# Designing a minibinder against a Roseibium quinone oxidoreductase

A surface that mixes aromatic rings with polar groups poses a chemical problem: a binder has to cover the rings without stranding the hydrogen-bonding groups and charges beside them. This site on the FMN-dependent NADH:quinone oxidoreductase from Roseibium has just such a mixture, spread over helices, strands and loops. All structures and outcomes here came from computation, and no binding was tested experimentally.

Target sequence: MKVLRLDTSAQSDSSHSRALVSRFLNGLGPDTRVIQRDLAEGVPLIGPDWFNASFTDLESRSDAQTTTLSASEELVGELQDADLLVIGMPLYNFSIPASLKLWIDQVCRANVTFRHTENGAEGLLQDKRAVIFFVSGGTRFGSEADFASDYLRFVLKFIGITDVRFIHADAHMSDQNSLSRAREEAELLSRELFQSDMTALAS

Starting minibinder, 80 residues: MSEEDREFLEALAEELAELEAEFDAAESAEELEAVQLDHNESRYELQQQGFGVESGKAVYDLVQRYESFHRAISAKLAAM

Predicted starting complex, target first:
């Protein structure tokens, strides 16, 4: 199983989202390959040169356009190669971290991760699952103040990732059991995925 | 097709026709680069709009027109 791990927390040592993701990944078994992308290290903004390059056919791109798209091509390649996308997602100001939005901008590529058809827009990513670790101090998952979960589910579906699971450690400043429930759920899910992967290899 | 989808697509098609006229009149790389910038902004606006399922063919046809136009702009720039 190939996993793309996205870390988005601004905190490295005290991050609940990073700890939950690490616990989940430790349960997937020894044949799991993990590529870690730490978005707190930075993702380029998109701008006019990026749009122009992204709309230029691959075979027609200039060297400057190829350079402008290099981050996008690398991030898209990581996502295309993965069987499982894992996102550590603390809630910042009621929404996704800004670094995760920058990643979304870089990977939502016309005729690469989505396209328009006569029957509407179609996501081009196939056979992928996502597990998202929603972490918040005060905001409940799925409440009126949660502007992250529905958005992220929508954009993942837009690029073709329809099998999306949230594990939430929400409102953990007032709900002392929220983190422990999330840890238990992470361990259960990782064992389920490991057992499923072992069954597929044996057949 | 909903009336909202029709009005939006008609506005984009009109904007694209104006850009095509500017493309035909452009005599410098700077003028073509301005057309290219405006084309890219218009195309991205199309991508940001949620359309009903019944609008899929009209959206697809307009996307094809945008793609062809971008290639034409790029080819004219390269020839300069």
């Amino acid at each position: 199983m190939k996993v793309l791990r996205l870390d988005t927390s601004a905190q490295s040592d005290s991050s609940h989202s990073r700890a939950l993701v690490s616990r989940f990944l430790n349960g997937l078994g020894p044949d799991t390959r993990v590529i870690q992308r730490d978005l707190a290290e930075g993702v380029p903004l998109i701008g006019p040169d990026w749009f122009n390059a992204s709309f230029t056919d691959l075979e027609s791109r200039s060297d400057a356009q190829t350079t402008t798209l290099s981050a996008s091509e690398e991030l898209v390649g990581e996502l295309q190669d993965a069987d499982l996308l894992v996102i550590g997602m603390p809630l910042y100001n009621f929404s996704i971290p800004a670094s995760l939005k920058l990643w979304i901008d870089q990977v939502c590529r016309a005729n690469v991760t989505f396209r328009h058809t006569e029957n509407g827009a179609e996501g081009l990513l196939q056979d992928k699952r996502a597990v998202i670790f929603f972490v918040s101090g005060g905001t409940r998952f799925g409440s009126e103040a949660d502007f992250a979960s529905d958005y992220l589910r929508f954009v993942l579906k837009f690029i073709g990732i329809t099998d999306v699971r949230f594990i939430h450690a929400d409102a953990h400043m007032s709900d002392q059991n929220s983190l422990s429930r999330a840890r238990e759920e992470a361990e259960l899910l990782s064992r389920e995925l490991f057992q499923s992967d072992m069954t597929a290899l044996a057949s | 097709m909903s009336e909202e989808d029709r009005e939006f697509l008609e506005a984009l098609a009109e904007e694209l026709a104006e850009l095509e006229a500017e493309f035909d009149a452009a005599e410098s790389a700077e003028e073509l680069e301005a057309v290219q910038l405006d084309h890219n902004e218009s195309r991205y606006e199309l991508q940001q709009q949620g359309f009903g399922v019944e609008s899929g063919k009209a959206v697809y046809d307009l996307v094809q027109r945008y793609e062809s136009f971008h290639r034409a702009i790029s080819a004219k720039l390269a020839a300069m």

In the starting model, the binder's second helix lay against target P48, F51, N52, F55 and F114. Its third helix reached from target H116, T117 and E118 across to N52, F55, T56 and D57. Each variant was built on the working design, meaning the best so far, and compared with it. All replacements are in the binder.

## 1. Q47R and E67D

This pair was strongly disfavored by the calculation. Q47, in the second helix, had rested against target F114, and E67, in the third, had hydrogen-bonded to target N111. The variant could not be placed reliably on the target, so there were no new contacts to interpret, and neither replacement could be blamed individually.

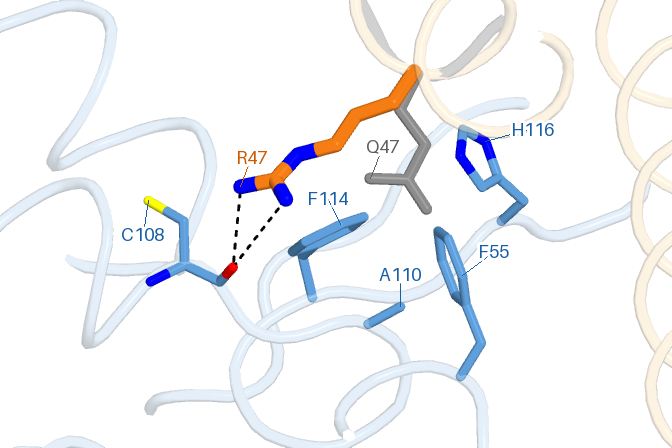
Q47R near target F55, C108, A110, F114 and H116, with the old side chain gray, the new one orange and target residues blue. Each close-up shows one of several predicted models, with close polar atoms joined by dashes; a bond that most other predictions lack is treated as absent in the text.

## 2. R43F and E67Q

With these replacements, the modelled interaction got stronger. Position 43, in the second helix, still lay against target F55, now ring against ring. Q67 traded the hydrogen bond to target N111 for one to the F55 backbone. Binder Y44 also reached F55, while Q47 gained packing and a backbone hydrogen bond with target H116.

Surrounding an aromatic residue with uncharged groups plausibly helped, though the credit could not be divided. Both replacements entered the working design.

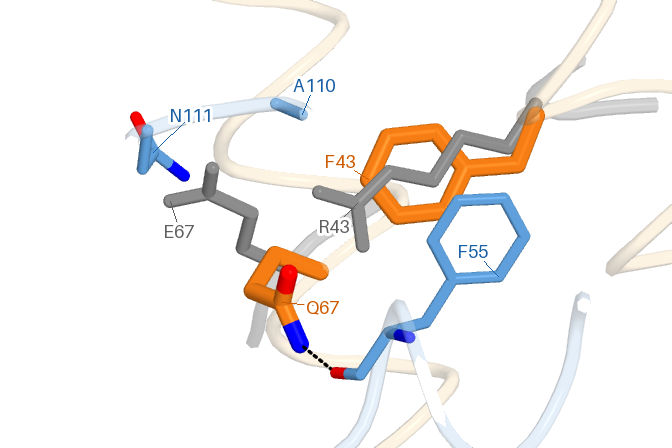
R43F and E67Q with target F55, A110 and N111.

## 3. H70F and S74Q

These third-helix replacements came out far behind in the prediction. H70 had hydrogen-bonded to target N52 and touched F55 and T56, whereas phenylalanine kept only F55. Position 74 went from no consistent contact to grazing target T56 and Q65. New contacts elsewhere, including one with target F154, evidently did not compensate.

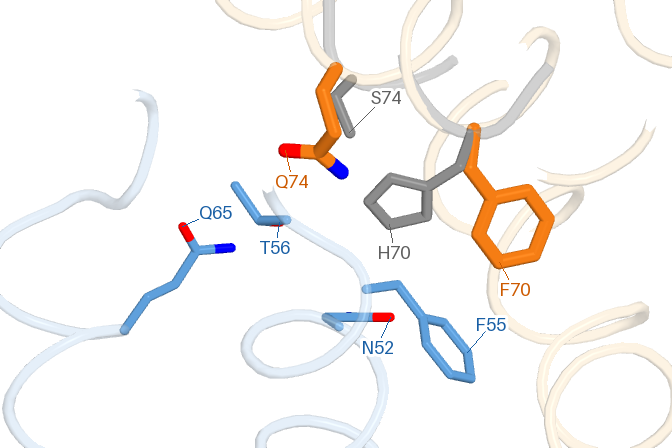
H70F and S74Q with target N52, F55, T56 and Q65.

## 4. H70F

Alone, H70F was predicted to be strongly deleterious, so S74Q was not needed for a large loss. The ring again kept target F55 but lost N52 and T56, and binder Q36 lost its own hydrogen bond to N52. Phenylalanine lacks histidine's ring nitrogens, which suggests that this position needed polarity as well as a flat shape.

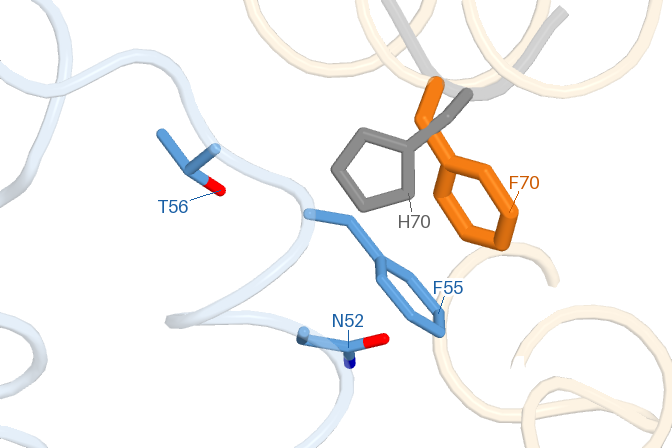
H70F with target N52, F55 and T56.

## 5. Q36F

The modelled interaction became much weaker with Q36F, in the second helix. Glutamine had both touched and hydrogen-bonded to target N52. Phenylalanine only touched it, and binder N40 lost its bond to N52 too. The likely cost was covering an amide while taking away its polar partners.

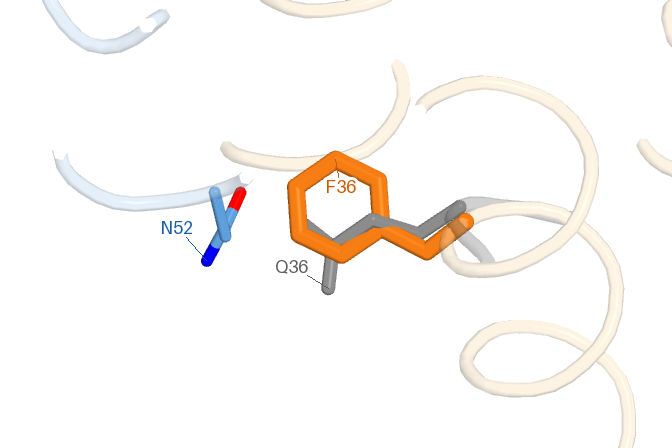
Q36F beside target N52.

## 6. R71L

The calculation heavily disfavored R71L. Arginine had reached from the third helix to form a salt bridge with target D57, while the shorter, uncharged leucine made no lasting contact. Neighboring H70 also shifted its hydrogen bond from target N52 to T56. The charge pair may therefore have helped position this end of the helix.

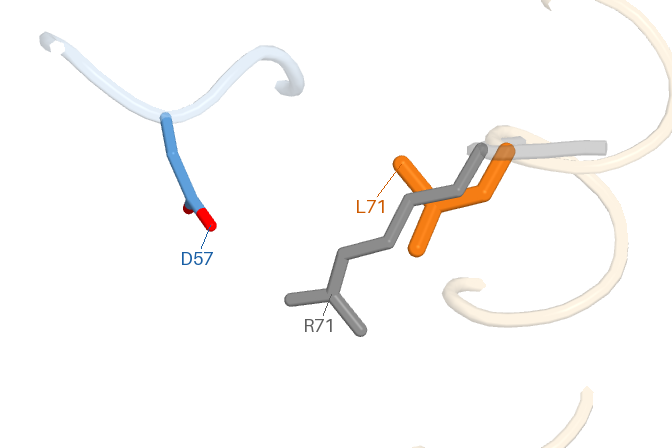
R71L beside target D57.

## 7. Q47L and Y60R

Together these were predicted to be neutral, and neither was kept. L47 retained target F114 and the backbone hydrogen bond to H116, swapping its H116 packing for F55 and A110. In the third helix, R60 kept tyrosine's contacts with target T117 and E118, and added H116 and a salt bridge to E118. However, binder K57 lost its own bridge to E118, so the charge pair had merely changed hands.

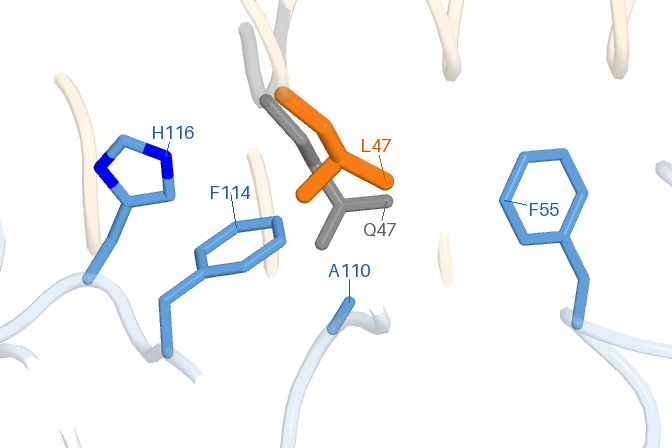
Q47L with target F55, A110, F114 and H116.

## 8. Q49N

Q49N left the modelled interaction essentially unchanged and was not retained. Neither amide at this binder loop position made consistent contact with the target, so shortening the side chain probably had little to disturb.

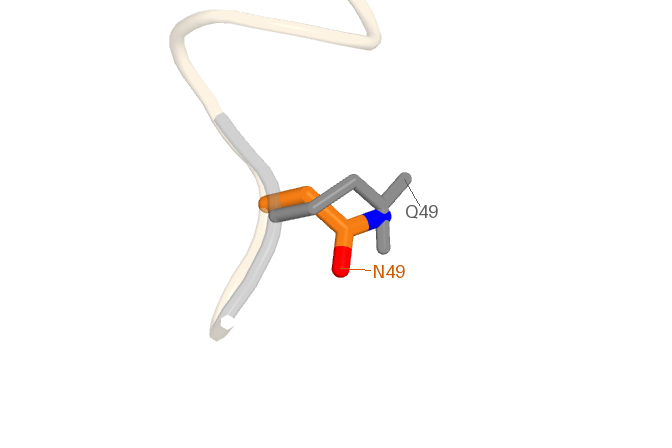
Q49N, with no target residue close enough to draw.

## 9. Q36S and V63R

This variant fell well behind in the prediction. Serine, much shorter than glutamine, only brushed target N52 and lost the hydrogen bond. In the third helix, R63 kept valine's packing against target H116 and added a hydrogen bond, but binder V59 lost contact with H116 and Q47 lost its backbone bond there. Either replacement could have been responsible, although the lost N52 bond echoed Q36F.

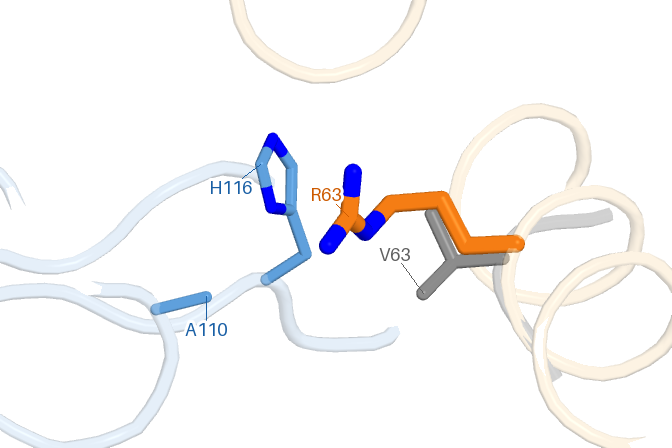
V63R with target A110 and H116.

## 10. Y44Q and R71N

The pair was predicted to be deleterious. In the second helix, tyrosine had spanned target F51 and F55, while glutamine reached only F51. N71 lost the salt bridge to target D57, and binder H70 again moved its hydrogen bond from target N52 to T56, as with R71L. Reduced aromatic packing and the missing charge may both have contributed.

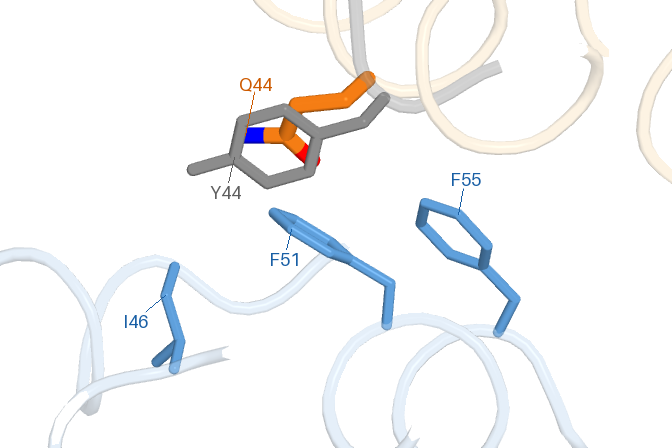
Y44Q with target I46, F51 and F55.

## 11. N40V

N40V came out level in the prediction and was not adopted. This second-helix asparagine had hydrogen-bonded to target N52 and touched F55. Valine gave up the bond but nestled against F51, N52 and F55. Added nonpolar contact apparently offset the loss, so not every hydrogen bond to N52 was essential.

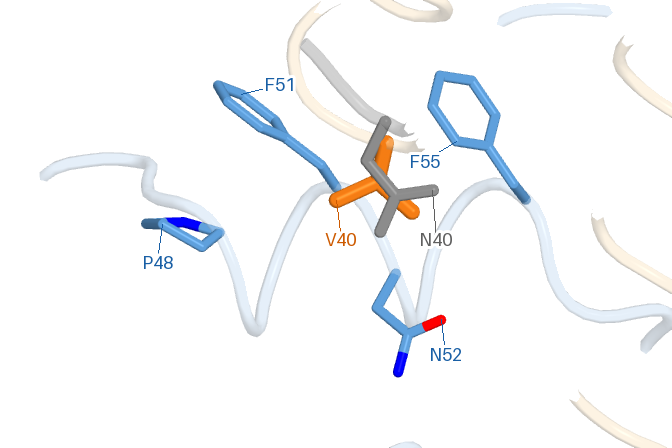
N40V with target P48, F51, N52 and F55.

## 12. F43V and G56S

The modelled interaction weakened with these replacements. V43 still touched target F55, but with a smaller side chain. In the third helix, glycine had skimmed the target loop from T117 to G120, whereas serine skimmed only E118. Binder Q47 lost its packing against target H116, although Y44 gained contacts with W50 and C108. Less coverage of F55 or crowding at the loop could explain the result.

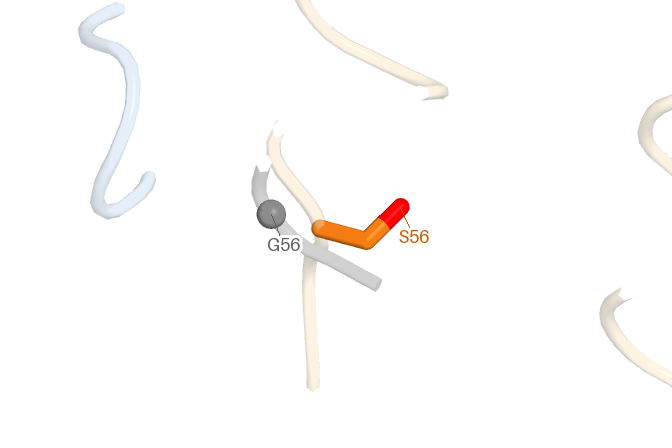
G56S, with the old binder laid onto the new pose and no target residue close enough to draw.

## 13. V59Y

The calculation was indifferent to V59Y, in the third helix, so valine stayed. It had sat against target H116, which the larger tyrosine hardly reached. Binder Q47 also lost packing there, while Y60 gained it and V53 met target N119. These shifts may have cancelled out.

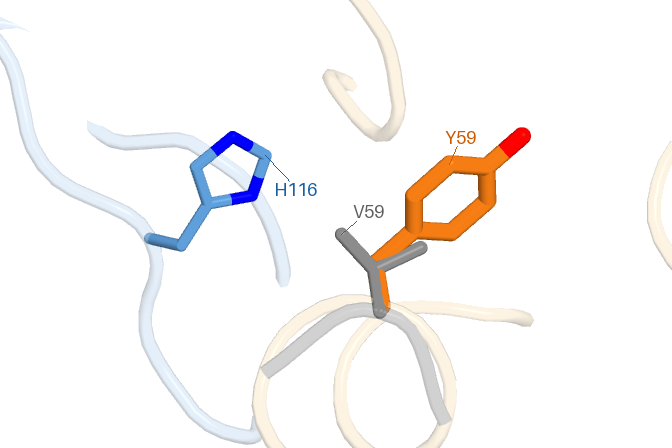
V59Y beside target H116.

## 14. Q48H

Q48H, in the binder loop after the second helix, was predicted to be beneficial. Glutamine had only grazed target C108, F114 and F158, whereas histidine settled against C108 and F114. A flat, rigid ring probably suited this largely nonpolar patch better than a flexible amide. H48 joined the working design.

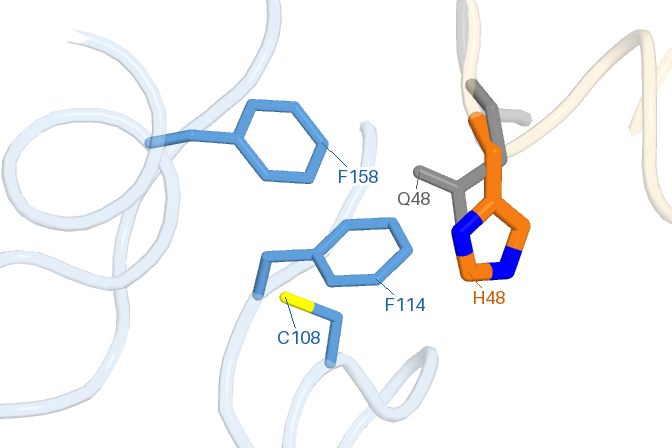
Q48H with target C108, F114 and F158.

## 15. H70F

On the updated working design, H70F came out behind in the prediction, though less severely than before. Phenylalanine touched target N52 and F55, but histidine's hydrogen bond to N52 and contact with T56 were gone. Binder Y44 also lost F55. Simply touching N52 seemed a poor substitute for bonding to it.

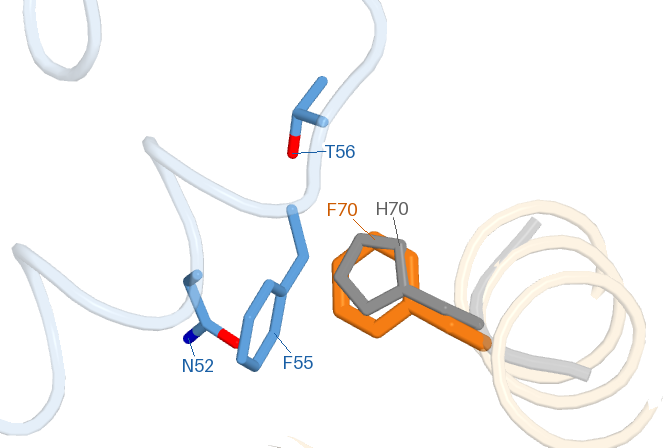
H70F in the H48 background, with target N52, F55 and T56.

## 16. E20I and Q64K

These replacements were predicted to be neutral and were left out. Position 20, in the first helix, and position 64, in the third, had no stable target contact before or after. Binder D61 no longer sat near the like-charged target E118, but this brought no evident gain.

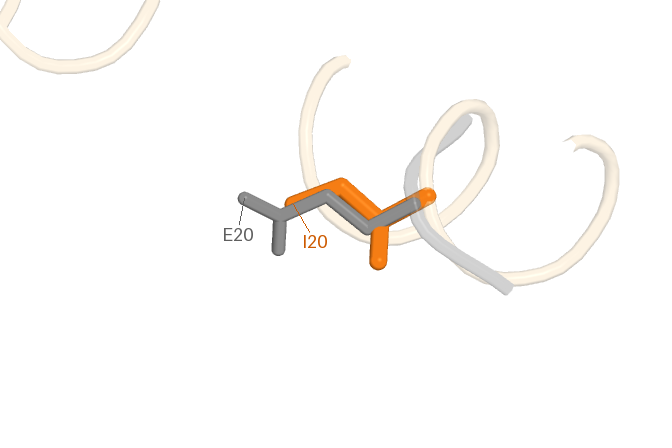
E20I, with no target residue close enough to draw.

## The resulting design

The best design carried R43F, Q48H and E67Q. It came out far ahead of the start in the prediction, with a confidently modelled interface.

Final sequence: MSEEDREFLEALAEELAELEAEFDAAESAEELEAVQLDHNESFYELQHQGFGVESGKAVYDLVQRYQSFHRAISAKLAAM

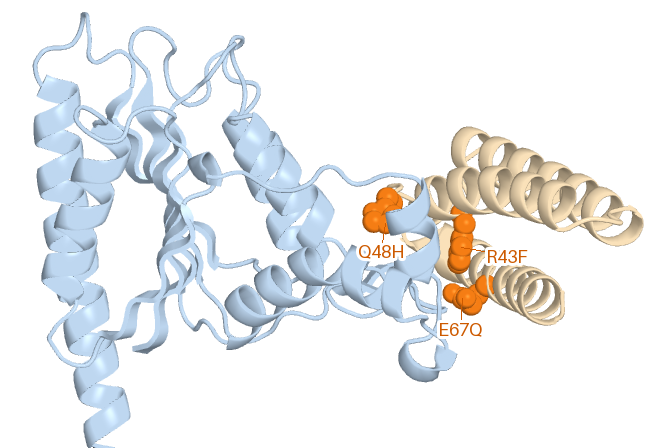
The whole final complex, with the target pale blue, the binder pale orange and side chains that differ from the start as orange spheres.

## What this target wants from a binder

The predictions favored rings against the target's nonpolar patches: binder F43 and Y44 around target F55, and H48 against target C108 and F114. They also favored binder Q67 bonding to the F55 backbone. Of these, only H48 was tested alone.

Beside those patches, the calculations preferred polar partners: binder Q36 and H70 for target N52, and the long, positive R71 for target D57. Binder position 40 accepted either asparagine or valine. Binder Q47, K57, V59, Y60 and V63 held the target's H116 to E118 stretch, where an alternative salt bridge or a larger side chain gave no predicted gain.

The clearest things to avoid, according to the predictions, were phenylalanine at binder positions 36 and 70 and loss of the arginine at 71. Added hydrophobicity was disfavored wherever it removed one of those polar contacts.